Biochemist: The target is a periplasmic fimbrial chaperone protein from Enterobacterales, possibly just one domain of it: MKGTPEDVAGNLRWVETGNKLKVENPTPFYMNLASVTVGGKPITGLEYIPPFADKTLNMPGGTRGDIEWSIITDFGGESHPFHYVLK

The starting nanobody is: QVQLQESGGGLVQAGGSLRLSCAASGSIASFNLMDWDRQAPGKQRELVATILKDGARNYADSVKGRFTISRDNAKNTVYLQMNSLKPEDTAVYYCNARKVDSSGYVEDYWGQGTQVTVSS

Structural biologist: Every structure and binding outcome here is a computational estimate, and none has been measured.

Biochemist: Numbering sequentially along each chain, what does Asn32Asp + Val100Ile do to the nanobody?

Structural biologist: It gives a large predicted gain and becomes the incumbent. In CDR3, Val100 lies against the target's Gly10 and Phe82, while the longer Ile100 lies against Gly10 and Asn11. In CDR1, Asn32 grazes the target's Asp7 and Asn11, and Asp32 only Asn11. The binder's Arg98 also moves its hydrogen bond from the backbone of target Asn11 to that of Gly10, and the binder's Asn58 gains one to the backbone of target Pro26. The substitutions come together, so neither can take the credit alone.

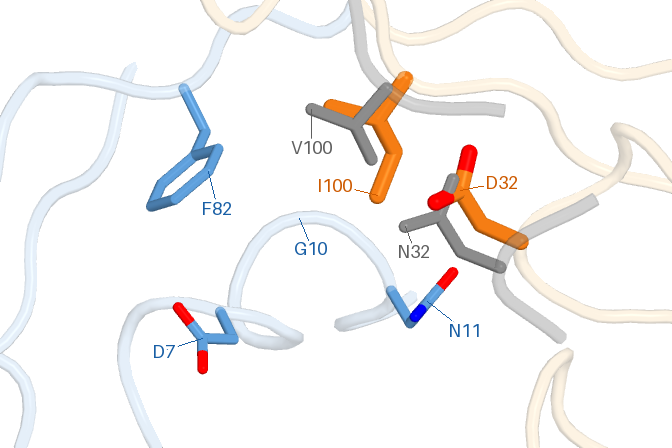
Asn32Asp + Val100Ile near target Asp7, Gly10, Asn11 and Phe82, with old side chains gray, new ones orange and target residues blue. Each close-up shows one of several predicted models, with close polar atoms joined by dashes; the description keeps to bonds found in a majority of the models.

Biochemist: What about Asn58Met, in CDR2?

Structural biologist: Predicted affinity rises, and this candidate takes over. Asn58 has that hydrogen bond to the target's Pro26 and touches its Phe52. Methionine gives up the bond but spreads across the target's Thr27, Pro28, Pro51 and Phe52. That patch is largely nonpolar, so a flexible hydrophobic chain probably suits it better than a short amide.

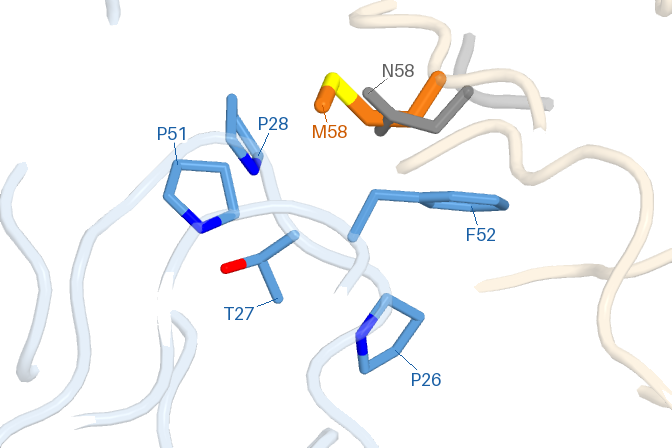
Asn58Met beside target Pro26, Thr27, Pro28, Pro51 and Phe52.

Biochemist: And Met58Phe at the same position?

Structural biologist: It scores far below the incumbent, so methionine stays. The ring keeps the target's Pro28 and Phe52 but misses Thr27 and Pro51, and the binder's nearby Leu52 comes away from target Val8 and Thr27 while picking up Met1. Hydrophobicity alone seems insufficient, and a broad, rigid ring may fit this patch poorly.

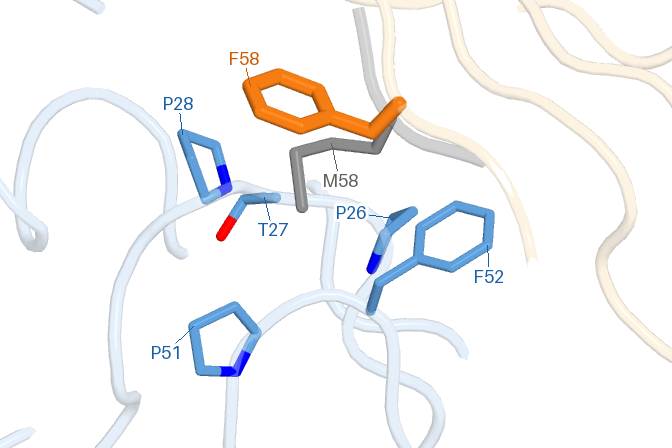
Met58Phe with target Pro26, Thr27, Pro28, Pro51 and Phe52.

Biochemist: How does Tyr105Lys fare in CDR3?

Structural biologist: It comes out behind in the prediction and is dropped. Tyr105 rests on the target's His83 and Val85, whereas lysine reaches only His83. A flat ring probably covers the histidine better than a mobile, charged chain does.

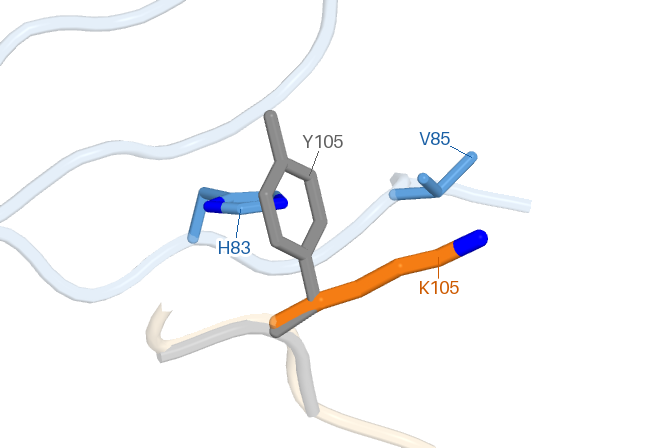
Tyr105Lys next to target His83 and Val85.

Biochemist: What happens next door with Gly104Asp?

Structural biologist: Predicted affinity falls, and glycine is retained. Gly104 makes a backbone-to-backbone hydrogen bond with the target's His83. Aspartate preserves it and adds contact with the target's Phe82, so lost contacts don't explain the result. Perhaps a carboxylate is poorly solvated against that ring, or the loop needs glycine's conformational freedom.

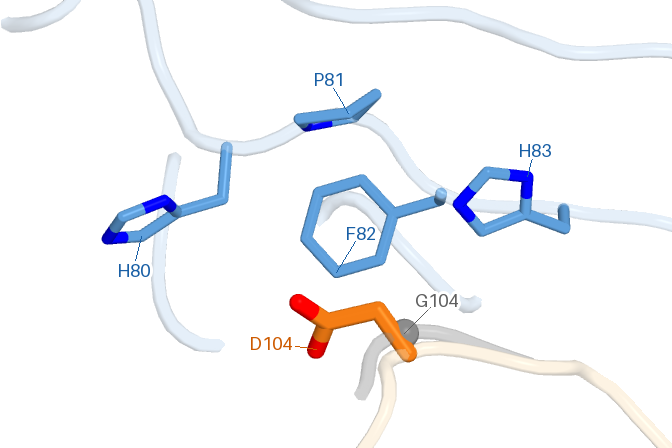
Gly104Asp alongside target His80, Pro81, Phe82 and His83.

Biochemist: Back in CDR1, what does Leu33Ala do?

Structural biologist: It scores above the incumbent and replaces it. Leu33 sits against the target's Asn11 and Pro26, while alanine only brushes Asn11. Elsewhere, the binder's Arg98 trades its hydrogen bond to the target's Gly10 backbone for one to Asn11, and the binder's Ala60 meets target Phe52, though the binder's Leu52 leaves target Val8 and Pro28. My inference is that the smaller side chain lets its neighbors settle more favorably.

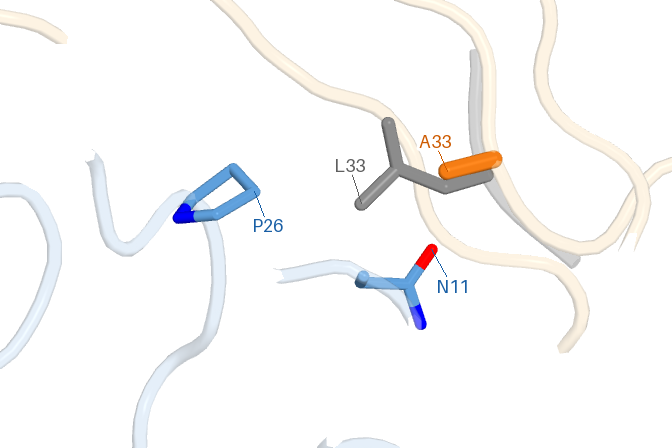
Leu33Ala near target Asn11 and Pro26.

Biochemist: What comes of Asp32Asn + Arg98Tyr?

Structural biologist: A large predicted loss, and the incumbent stands. Asp32 only skims the target's Asn11, but Arg98, in CDR3, hydrogen-bonds to that residue and lies against both it and the target's Arg13. The candidate cannot be placed on the target reliably, so there are no new contacts to read. Arg98 has more to lose, but this pair doesn't separate the effects.

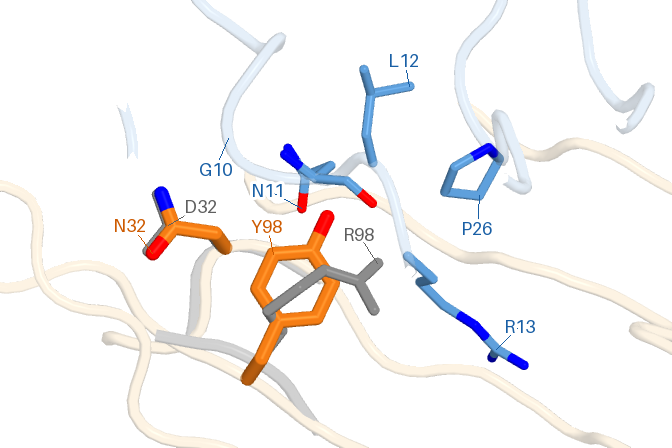
Asp32Asn + Arg98Tyr, laid onto the earlier design's pose, with target Gly10, Asn11, Leu12, Arg13 and Pro26.

Biochemist: And Leu52Lys + Arg98Gln?

Structural biologist: This comes out far behind in the prediction and is discarded. Again the binding position is too uncertain to interpret. Lysine puts a charge where the binder's Leu52 touches target Met1 and Thr27, and glutamine lacks the reach and charge of Arg98. Either or both could be responsible.

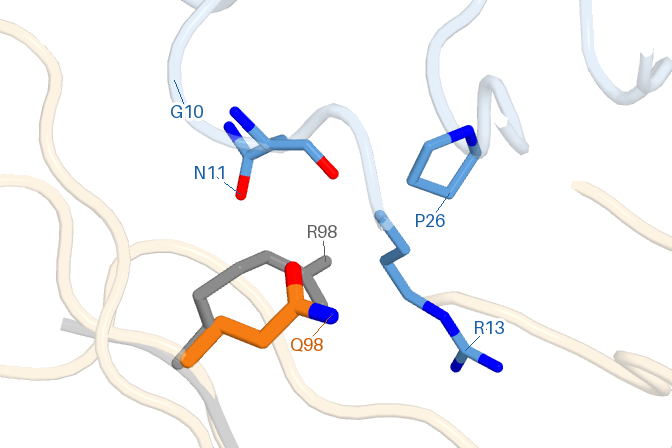
The Arg98Gln substitution of this pair, laid onto the earlier design's pose, with target Gly10, Asn11, Arg13 and Pro26.

Biochemist: What does Arg98Leu do by itself?

Structural biologist: Predicted affinity falls sharply, so arginine stays. Leucine still touches the target's Asn11, but loses the hydrogen bond to it and the contact with target Arg13. Arginine there sits close to a like charge, yet removing that apparent repulsion is no remedy. Its long chain and hydrogen-bonding tip seem to matter more, which would also fit the tyrosine and glutamine candidates.

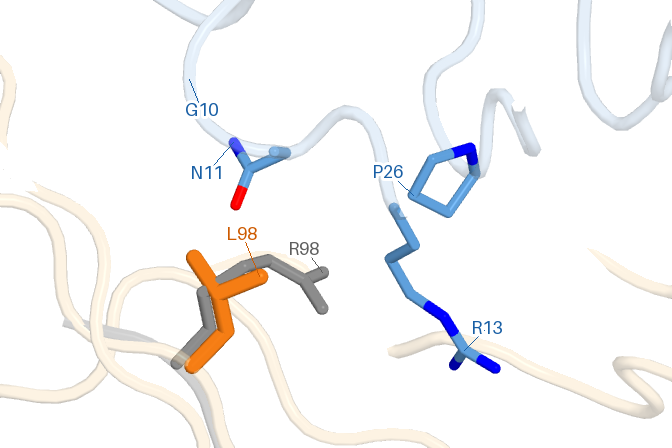
Arg98Leu among target Gly10, Asn11, Arg13 and Pro26.

Biochemist: How about Tyr105Phe?

Structural biologist: The prediction is essentially unchanged, and the incumbent keeps its tyrosine. Both rings rest on the target's His83. Taken with the lysine result, this suggests that the ring is what counts and the hydroxyl is dispensable.

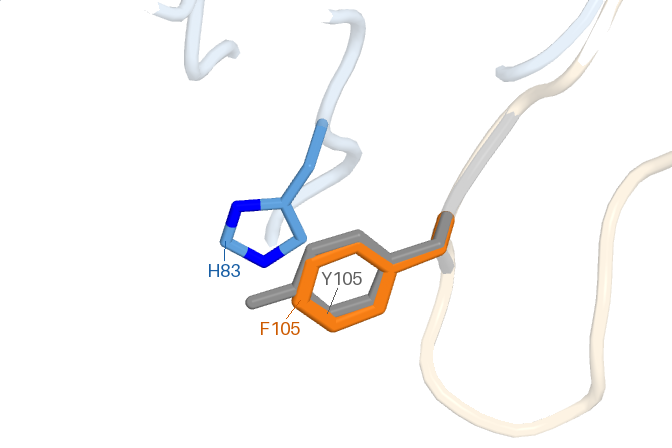
Tyr105Phe against target His83.

Biochemist: Where does Met58Leu land?

Structural biologist: It scores level with the incumbent, which stays. Leucine holds on to the target's Thr27, Pro28 and Phe52, but loses Pro51, and the binder's Ala60 slips off target Phe52. Those lost contacts appear to matter little. The position seems to prefer a medium-sized, nonaromatic hydrophobic chain to either asparagine or phenylalanine.

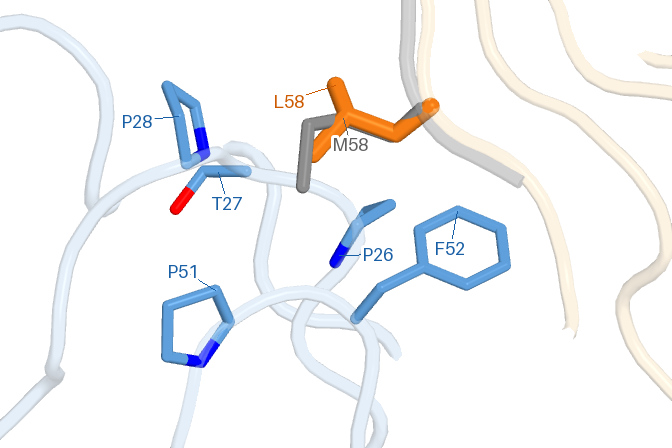
Met58Leu beside target Pro26, Thr27, Pro28, Pro51 and Phe52.

Biochemist: And Leu52Met, also in CDR2?

Structural biologist: Predicted affinity holds about steady, so leucine is kept. Leu52 touches the target's Met1 and Thr27, while methionine touches Val8, Asn11 and Thr27. It looks like an even exchange of contacts between similarly sized hydrophobic chains.

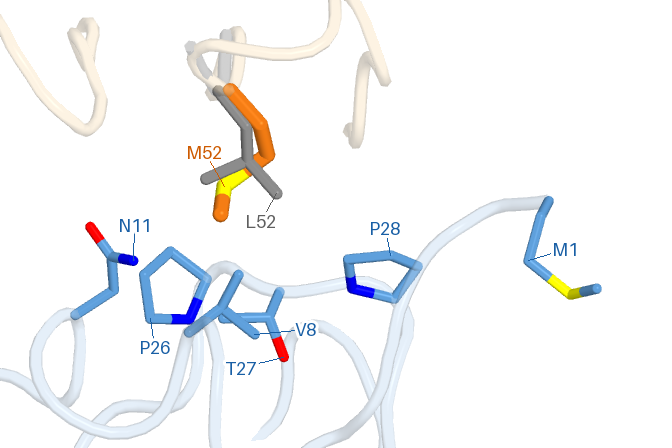
Leu52Met with target Met1, Val8, Asn11, Pro26, Thr27 and Pro28.

Biochemist: What is the effect of Thr50Leu?

Structural biologist: A predicted loss, and it isn't carried forward. Both side chains meet the target's Pro26 from CDR2. With leucine, however, the binder's Leu52 loses target Thr27, and the binder's Arg98 switches its hydrogen bonding from target Asn11 to the backbone of Gly10 and Leu12. The extra bulk may nudge the interface into a less favorable arrangement.

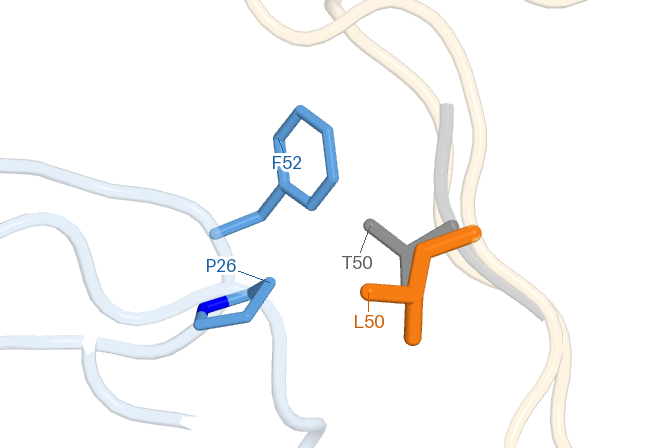
Thr50Leu near target Pro26 and Phe52.

Biochemist: In CDR3 again, how does Val106Asp do?

Structural biologist: It scores far below the incumbent and is set aside. Val106 nestles among the target's Gly10, Trp69, His83 and Tyr84, with a backbone hydrogen bond to His83. Aspartate keeps that bond and the Tyr84 contact but loses the other packing, and the binder's Asp108 loses a backbone hydrogen bond to target Lys87. Placing a charge in this aromatic-lined hollow probably costs hydration with little in return.

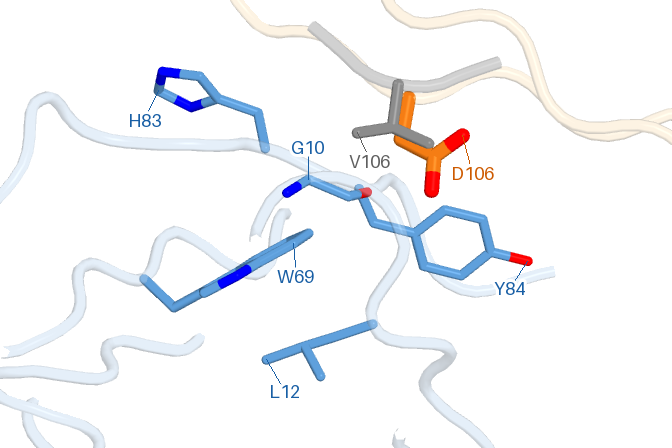
Val106Asp amid target Gly10, Leu12, Trp69, His83 and Tyr84.

Biochemist: What about Ser103Arg?

Structural biologist: There is no real predicted change, and serine stays. This CDR3 position has only glancing contact with the target's Pro81 and His83, whether it carries serine or arginine. The long side chain probably points into solvent.

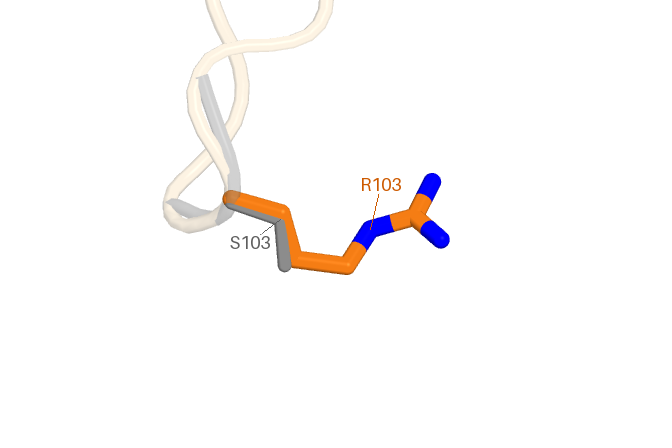
Ser103Arg, with no target residue close enough to be drawn.

Biochemist: And the opposite charge, Ser103Asp?

Structural biologist: It comes out even in the prediction, leaving the incumbent in place. Aspartate likewise just skims the target's Pro81 and His83, and the binder's Leu52 regains target Pro28 to no evident benefit. Tolerance of either charge fits an exposed position.

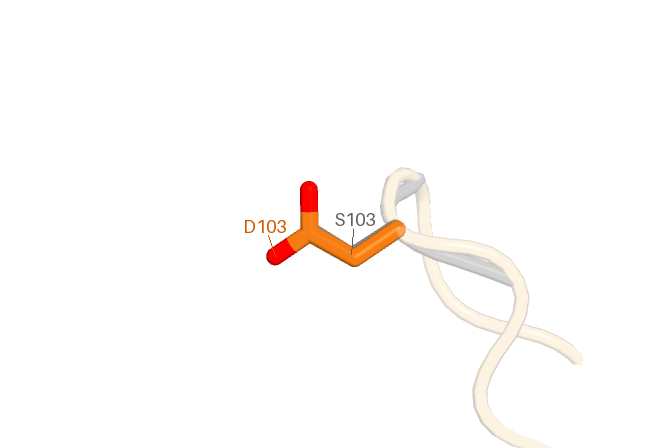
Ser103Asp, with no target residue near enough to appear.

Biochemist: Which design is best overall?

Structural biologist: The one carrying Asn32Asp + Leu33Ala + Asn58Met + Val100Ile. It scores far above the starting nanobody, and its interface is predicted with confidence. Its sequence is: QVQLQESGGGLVQAGGSLRLSCAASGSIASFDAMDWDRQAPGKQRELVATILKDGARMYADSVKGRFTISRDNAKNTVYLQMNSLKPEDTAVYYCNARKIDSSGYVEDYWGQGTQVTVSS

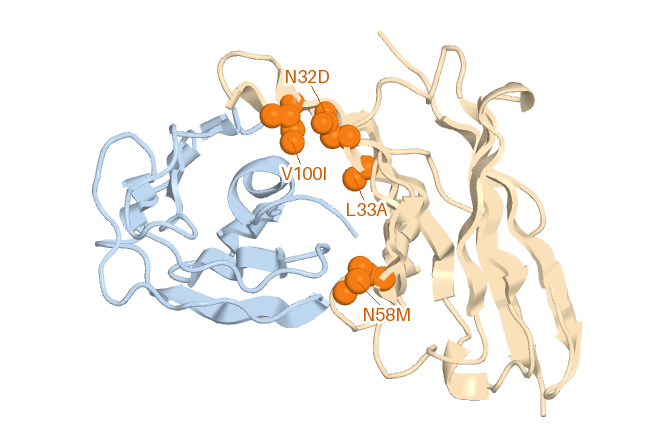
The whole final complex, with the target pale blue, the binder pale orange and side chains that differ from the start as orange spheres.

Biochemist: So what does this target want from a binder?

Structural biologist: The predictions favor a CDR3 that pairs its backbone with the target's His83, using glycine at binder position 104, an aromatic ring at 105 and hydrophobic valine at 106, against target Trp69 and Tyr84. They strongly favor keeping the binder's Arg98 at target Asn11. Ile100 and Asp32 are favored as a pair, with their separate contributions unknown.

On the target's patch around Pro26, Pro28 and Phe52, they favor methionine or leucine at binder position 58, accept either at 52, and prefer the smaller alanine at 33 and threonine at 50. The model also has the binder's Asp35 and Asp37 forming salt bridges with target Arg13, and its Asp108 forming one with target Lys87, though no substitution tests these. Binder position 103 accepts either charge.

What the predictions disfavor in the binder is replacing Arg98, and introducing aspartate at 104 or 106, lysine at 105, phenylalanine at 58, or leucine at 33 or 50.